# A minibinder against a *Clostridioides difficile* ribosomal protein

A phenylalanine projects from the last helix of our target, a ribosomal protein from *Clostridioides difficile*, and the starting 85-residue minibinder gathers hydrophobic side chains around its ring. All structures and binding effects here are inferred by computation rather than measured.

Target sequence: MSGDDSTLLDLKKGKVNLILIAEDASNNTKKLFKDKSTFRNIPYLFFSTKEEIGFAIGKSPRAVVGIKDENFSKKIIELIEI

Starting binder: DEEEEIEEDAAVIYIPPYKKAKKKGVKGAEEIMNKITKIIAEALKEIAEVIEEEDESEEEKKKKIKKIKKKAALAMLALARKLIN

Predicted starting complex, target first:
């Protein structure tokens, strides 16, 4: 719970610039973060899988990644939306 | 405000701001951001090549472009992880 609360708390504070949600995340997880991001007007993207995301960041599989860097967030959004 | 909890396997991790990592004196932070820019440039080049392919359906091109975008985004996440450490 503690690690998960960090991203949800940062979402409430408006400190997150982009939410990445794994395409194979549970429907509850997808709905939770989609709804919270939309309410706070924060962009979100569905992409990849929990396994691929976890491997990329050197962690176990992760359903959601929050990105706090504005420039990095912008570059990912531009890449995906081409 | 209600507390909202999710499963541990649905746990979230975030990538902190680049400026914060640079403030900590992380070696090569600027070099890593340059590498991220290069990843994006190469992805755009590969996408342009797919668009120009002859005898490929629009559906096949779309699948190839989706793979290129995913590969690039995952590579960017891996490099951004180094900025945290």
């Amino acid at each position: 719970m503690s690690g998960d609360d960090s991203t949800l708390l940062d979402l409430k504070k408006g400190k997150v610039n982009l939410i990445l949600i794994a395409e194979d995340a549970s429907n509850n997880t997808k709905k939770l973060f989609k709804d919270k991001s939309t309410f706070r007007n924060i962009p979100y993207l569905f992409f990849s899988t929990k396994e691929e995301i976890g491997f990329a960041i050197g962690k176990s599989p992760r359903a959601v990644v929050g990105i706090k860097d504005e420039n990095f967030s912008k570059k990912i959004i531009e890449l995906i939306e081409i | 405000d209600e507390e909202e909890e999710i499963e541990e396997d649905a746990a979230v991790i975030y990538i902190p701001p680049y400026k914060k990592a640079k403030k900590k004196g992380v070696k090569g932070a600027e070099e890593i951001m340059n590498k991220i820019t290069k990843i994006i440039a190469e992805a755009l080049k590969e996408i342009a090549e797919v668009i120009e392919e002859e005898d490929e359906s629009e559906e096949e091109k779309k699948k190839k472009i989706k793979k290129i975008k995913k590969k690039a985004a995952l590579a960017m996440l891996a490099l951004a992880r180094k900025l945290i450490n």

That phenylalanine is target F72. The binder's third and fourth helices lie against the helix carrying it, while a binder loop pairs backbone to backbone with target G66 and K68. Each trial makes two swaps in the parent sequence, meaning the best binder so far.

## Trial 1: E4→L and K69→W

The predicted effect of E4→L with K69→W on affinity is strongly detrimental. Binder E4 has no steady partner, but K69 lies against target L79, I80 and I82 and hydrogen-bonds to the backbone of the last two. A lysine suits the exposed carbonyls at a helix end, and a bulky indole probably cannot stand in for it. The variant cannot be placed reliably, and the parent stays.

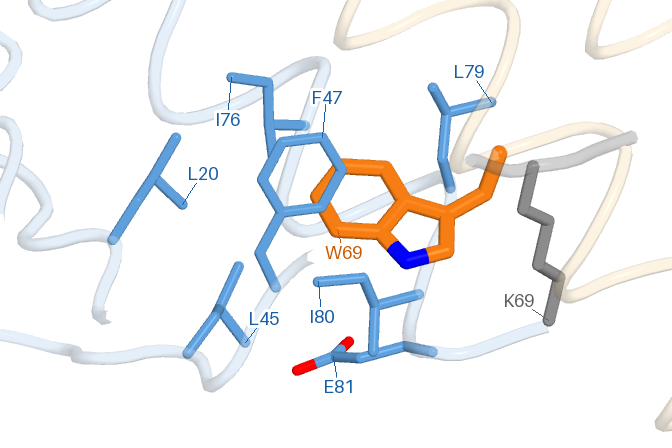
Binder K69→W, old side chain gray and new orange, with target residues including F47, L79 and I80 in blue. Dashes in these pictures mark polar contacts in a single prediction; only those that persist from model to model count as bonds in the text.

## Trial 2: P17→W and A73→R

P17→W with A73→R greatly weakens modelled binding. In the parent, P17 rests on target K68 and A73 on target F47; the variant has no dependable pose. A long, charged arginine may not fit where a methyl meets an aromatic ring, though losing the loop's rigid proline could also matter.

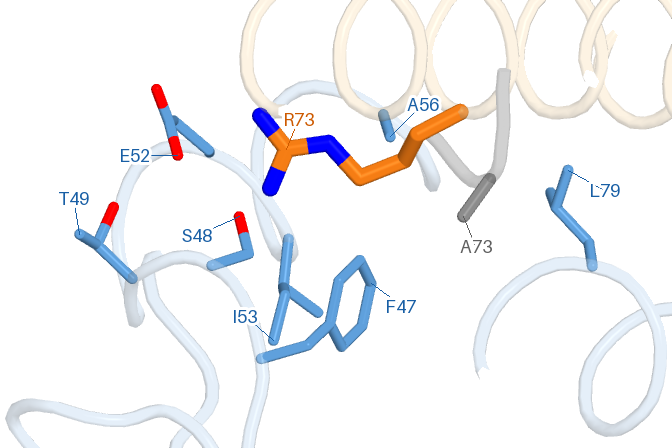
Binder A73→R near target F47, E52 and I53, with the variant laid onto the earlier pose.

## Trial 3: V12→N and L74→W

With V12→N and L74→W, this binder is predicted to hold the target far more loosely. Binder V12 normally sits among target T7, F33 and V64, and L74 against target F47 and E52. No convincing complex emerges. I suspect either a polar amide in a largely greasy patch or crowding by the tryptophan, perhaps both.

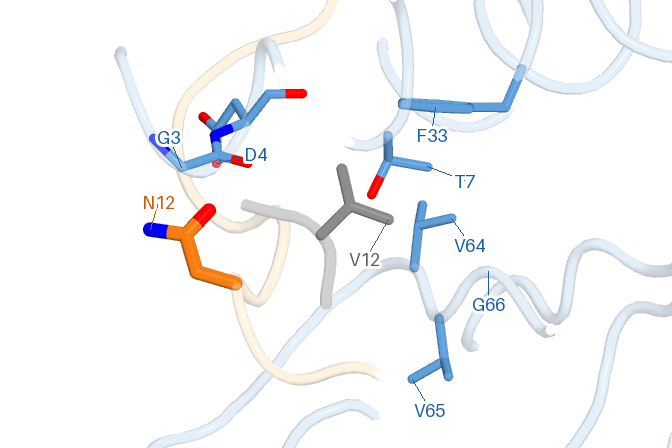
Binder V12→N near target T7, F33 and V64, with the variant superposed on the earlier pose.

## Trial 4: E3→L and Y18→V

Computed binding after E3→L and Y18→V is much stronger, and this becomes the parent sequence. Binder position 3 has no steady contact before or after. V18 keeps the backbone hydrogen bond to target D69 and now also nestles against that residue.

Nearby, the backbone of binder A11 bonds to target R62, Y14 reaches target D10, and I15 meets target V65. Valine may let the loop settle better, but the two swaps are not tested separately.

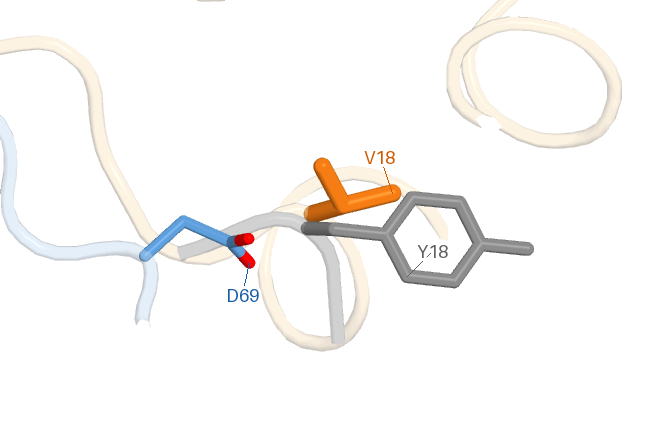
Binder Y18→V beside target D69.

## Trial 5: I32→V and A78→S

Checked in silico, I32→V with A78→S looks like a wash. Binder position 32 gives up a glancing touch on target F72, while S78 turns a faint contact with target A56 into a hydrogen bond to its backbone. Binder K69 also slips off target L79. These small changes may cancel or simply matter little, and neither swap is kept.

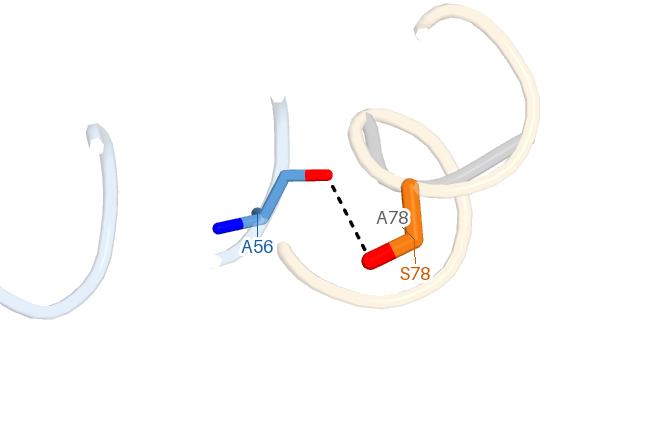
Binder A78→S beside target A56.

## Trial 6: I6→L and L74→A

The binder bearing I6→L and L74→A is expected to stick far worse than the parent sequence. Binder I6 only grazes target T29, whereas L74 covers target F47 and E52. Alanine would leave that surface poorly covered, making it the likelier culprit, although there is no trustworthy pose to inspect.

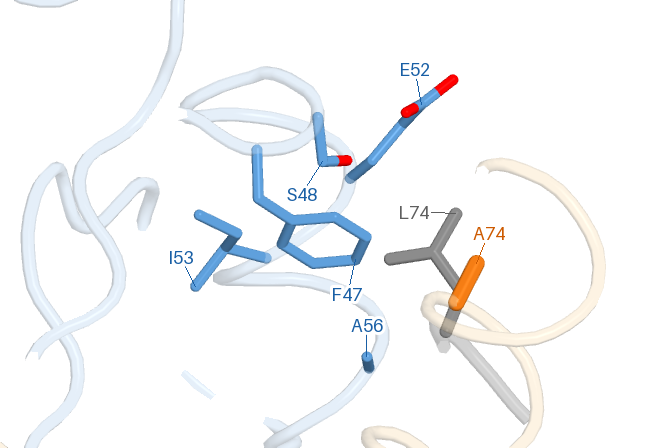
Binder L74→A with target F47, E52, I53 and A56.

## Trial 7: I15→S and A73→V

The modelled effect of I15→S with A73→V on affinity is detrimental. Binder I15 contacts target V65 and I67 and pairs with the backbone of G66 and K68; serine merely brushes K68. Binder V12 also loses target F33 and V64.

V73 keeps target F47 and adds I76 and I80, without rescuing the design. My reading is that the hydrophobic side chain at 15 holds the loop's backbone in register.

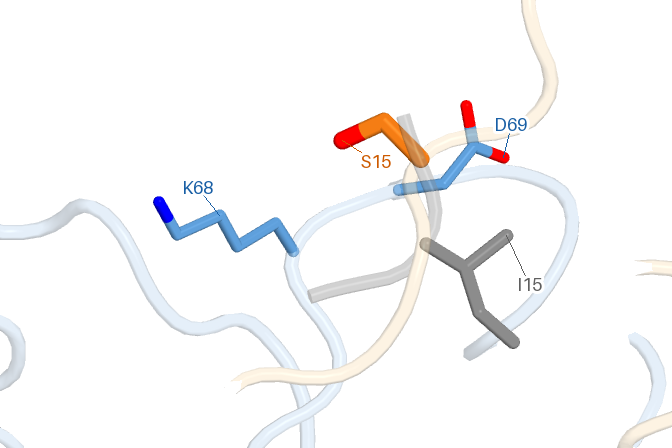
Binder I15→S near target K68 and D69, with the old binder laid onto the new pose.

## Trial 8: L44→E and M76→Q

L44→E with M76→Q weakens predicted binding. Binder E44 still touches target I82, as leucine does. Q76 retains methionine's contacts with target F72 and I76, loses K75, and adds a hydrogen bond to the F72 backbone. Both swaps put polar groups against hydrophobic side chains, and the new bond probably fails to repay the cost of shedding water.

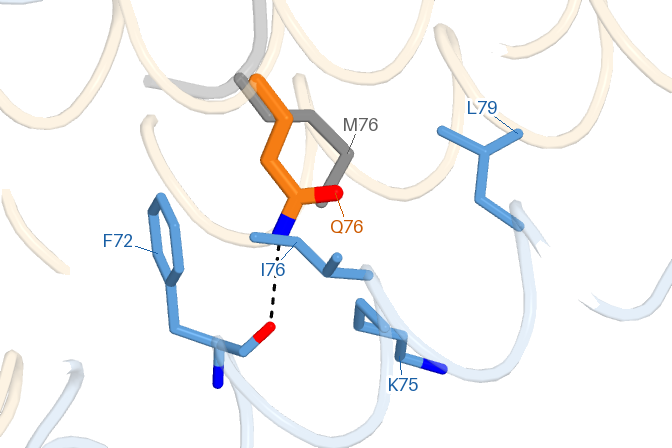
Binder M76→Q with target F72, K75, I76 and L79.

## Trial 9: L74→Q and L77→F

As for L74→Q with L77→F, the model has this binder gripping far more loosely. Binder Q74 loses target F47 and scarcely reaches E52. F77 extends from target L20 to A56, I57, I67, F72 and I76, so broader contact is evidently no guarantee. Losing leucine at 74 would fit the earlier trials, though the new ring could also be crowding the interface.

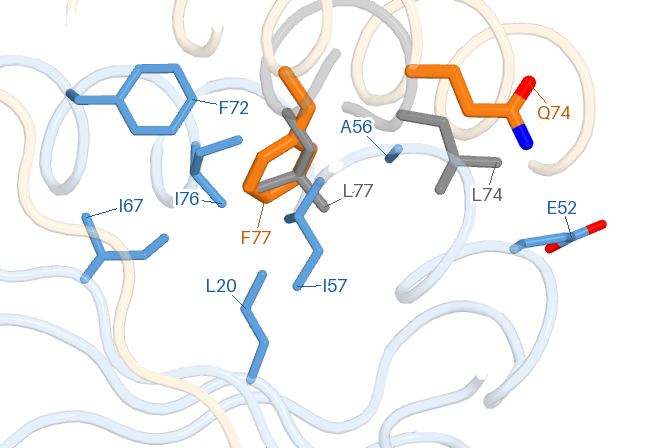
Binder L77→F and L74→Q amid target L20, E52, I57, F72 and I76.

## Trial 10: I36→P and K69→R

Predicted binding after I36→P and K69→R is much weaker. The local contacts do not explain it: binder P36 still meets target F72 and K75, and R69 keeps lysine's contacts while adding a bond to the backbone of target L79. Proline inside the third helix is the natural suspect, since it breaks helical hydrogen bonding, but arginine is not cleared.

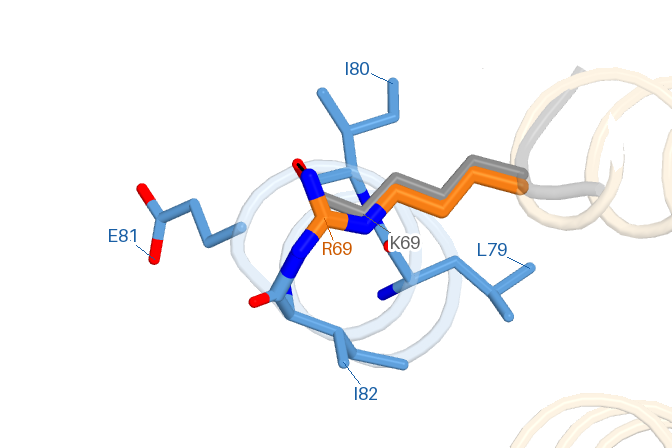
Binder K69→R with target L79, I80, E81 and I82.

## Trial 11: I6→F and V18→L

In silico, I6→F with V18→L comes out about even, so the parent stays. Binder F6 leans on target T29 and L32, where isoleucine only skims T29, and L18 engages target D69 just as valine does. The bond from binder A11 to target R62 disappears here too, so its loss alone is unlikely to explain the poorer variants.

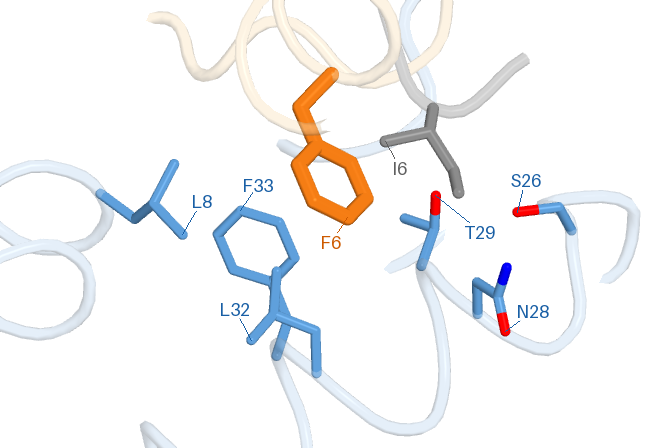
Binder I6→F near target N28, T29, L32 and F33.

## Trial 12: I13→F and L77→A

The binder bearing I13→F and L77→A is predicted to stick much worse than the parent sequence. Binder I13 lies against target I57 and R62 and pairs with the G66 backbone, while L77 reaches target L20. The variant finds no reliable placement. A ring at 13 could distort the pairing, and alanine at 77 could leave a cavity.

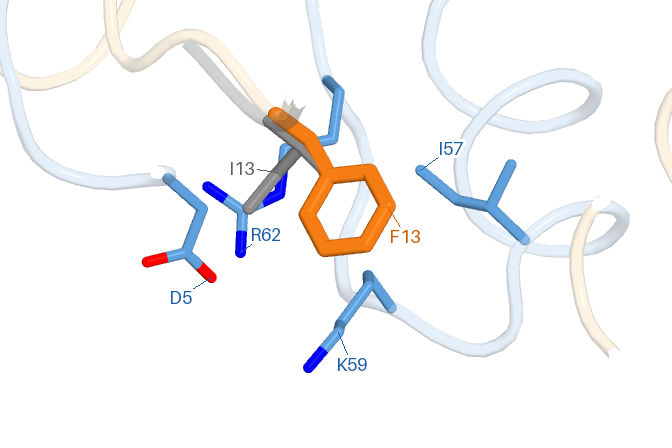
Binder I13→F with target D5, I57, K59 and R62.

## Trial 13: K69→M and I84→L

The expected effect of K69→M with I84→L on affinity is severely detrimental. Binder M69 stays against target L79 and I80 but loses I82 and the hydrogen bonds to the target backbone. L84 drops isoleucine's contact with target I57. Methionine mimics lysine's hydrocarbon stem without its charged tip, which suggests that the tip matters.

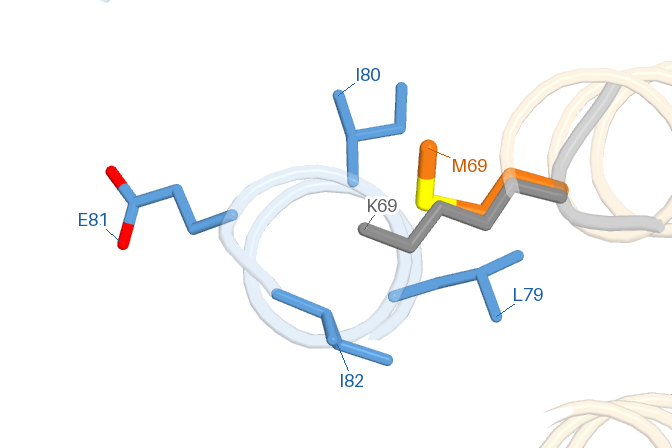
Binder K69→M with target L79, I80, E81 and I82.

## Trial 14: I15→P and R81→M

I15→P with R81→M sharply weakens computed binding. Binder P15 touches target F72 but abandons V65, I67 and the pairing with G66 and K68; proline has no amide hydrogen to donate. M81 keeps target I57 while losing G58 and arginine's bonds to the F55 and A56 backbone. Either loss could be costly.

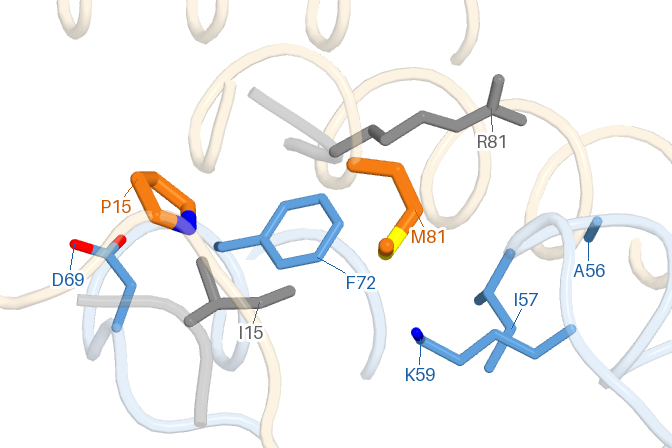
Binder I15→P and R81→M near target A56, I57 and F72, with the old binder laid onto the new pose.

## Trial 15: Y14→Q and K66→N

Modelled binding after Y14→Q and K66→N is weaker. Binder Y14 spreads across target L9, D10, V16, G66 and K68 and bonds to the D10 backbone. Glutamine manages only a hydrogen bond to D10 and contact with K68. Binder N66 forfeits a salt bridge to target E23, so lost aromatic surface and lost charge pairing may both contribute.

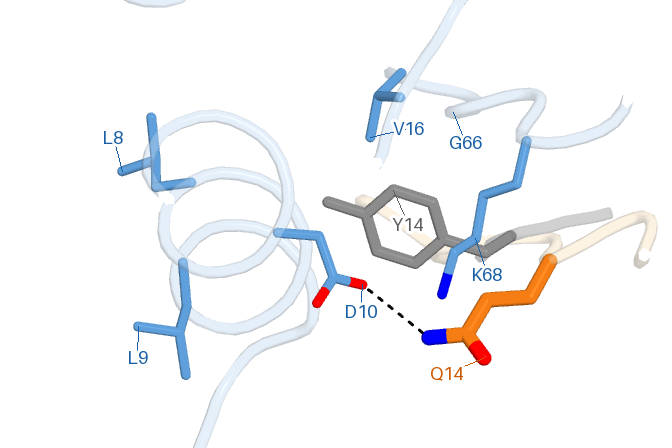
Binder Y14→Q with target L9, D10, V16, G66 and K68.

## Trial 16: D9→T and K69→M

Checked in silico, D9→T with K69→M looks like a major downgrade. Binder position 9 remains marginal, brushing target A63 and V64 and trading K50 for T29. M69 again loses the bonds to the backbone of target I80 and I82. A similar drop with a different companion swap strengthens the case against methionine here.

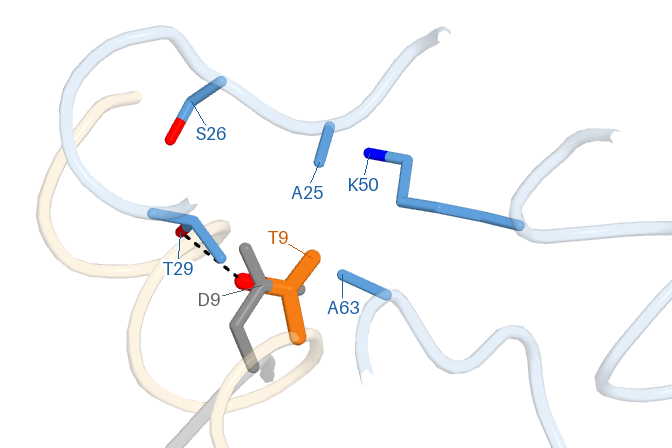
Binder D9→T near target T29, K50 and A63.

## Trial 17: I6→A and A78→S

The binder bearing I6→A and A78→S is expected to stick about as well as the parent sequence, which is retained. Binder A6 loses a light touch on target T29, and S78 again bonds to the backbone of target A56. Position 6 appears tolerant, and the serine's bond may merely replace one with water.

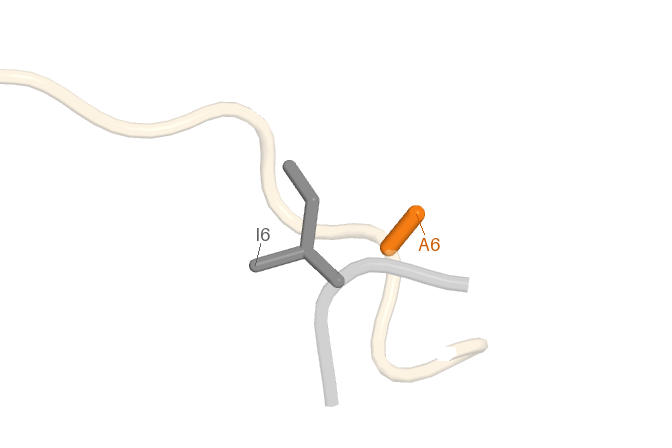
Binder I6→A, with the old binder laid onto the new pose and no target residue near enough to draw.

## Trial 18: N34→K and I40→F

The predicted effect of N34→K with I40→F on affinity is beneficial, and both swaps are kept. Binder position 34 has no steady partner either way. Where I40 meets only target K75, F40 spans K75, E78 and L79, plausibly because a flat ring suits the leucine and the aliphatic stems of its charged neighbours.

Binder T37, I47 and L77 gain target K75, I82 and F72 respectively, while binder I15, V18 and I36 shed some packing. The phenylalanine is the likelier cause, though it is not isolated.

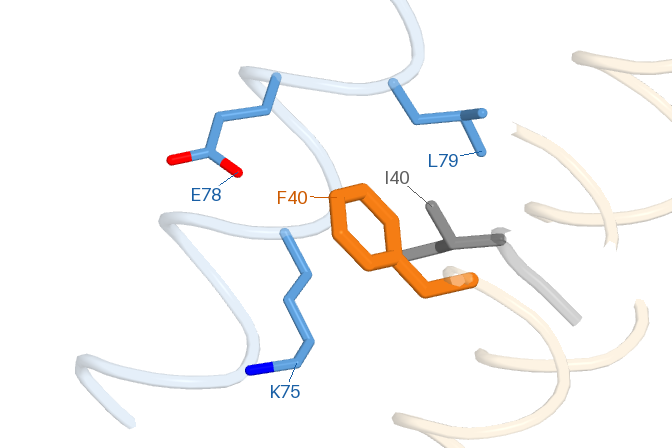
Binder I40→F with target K75, E78 and L79.

## The design with E3→L, Y18→V, N34→K and I40→F

The best design overall combines the swaps of trials 4 and 18. It has a confidently modelled interface and is predicted to bind far better than the start.

Final binder: DELEEIEEDAAVIYIPPVKKAKKKGVKGAEEIMKKITKIFAEALKEIAEVIEEEDESEEEKKKKIKKIKKKAALAMLALARKLIN

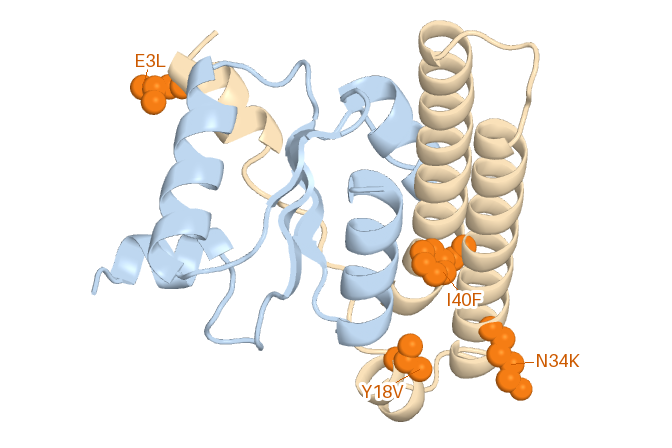
The whole final complex, target pale blue and binder pale orange, with side chains that differ from the start as orange spheres.

## What this target wants

The predictions favor a binder loop that pairs with the backbone of target G66 and K68, supported by branched hydrophobic residues at binder 12, 13 and 15 and tyrosine at 14. Just beyond it, valine or leucine serves at 18.

On the binder's helices, they favor an aromatic ring at 40, alanine at 73 and leucine at 74 against target F47, and methionine at 76 and leucine at 77 around target F72. Lysine at binder 69 caps the target's last helix, and arginine at 81 reaches the backbone around target I57. Binder position 6 accepts large or small side chains, and 78 takes alanine or serine.

Because the swaps come in pairs, each preference is an inference. With that caution, the predictions argue against proline at binder 15 or 36, polar replacements in the hydrophobic patches, extra bulk at 13, 73 or 74, trimming 74 or 77 to alanine, and removing the charged tip at 69.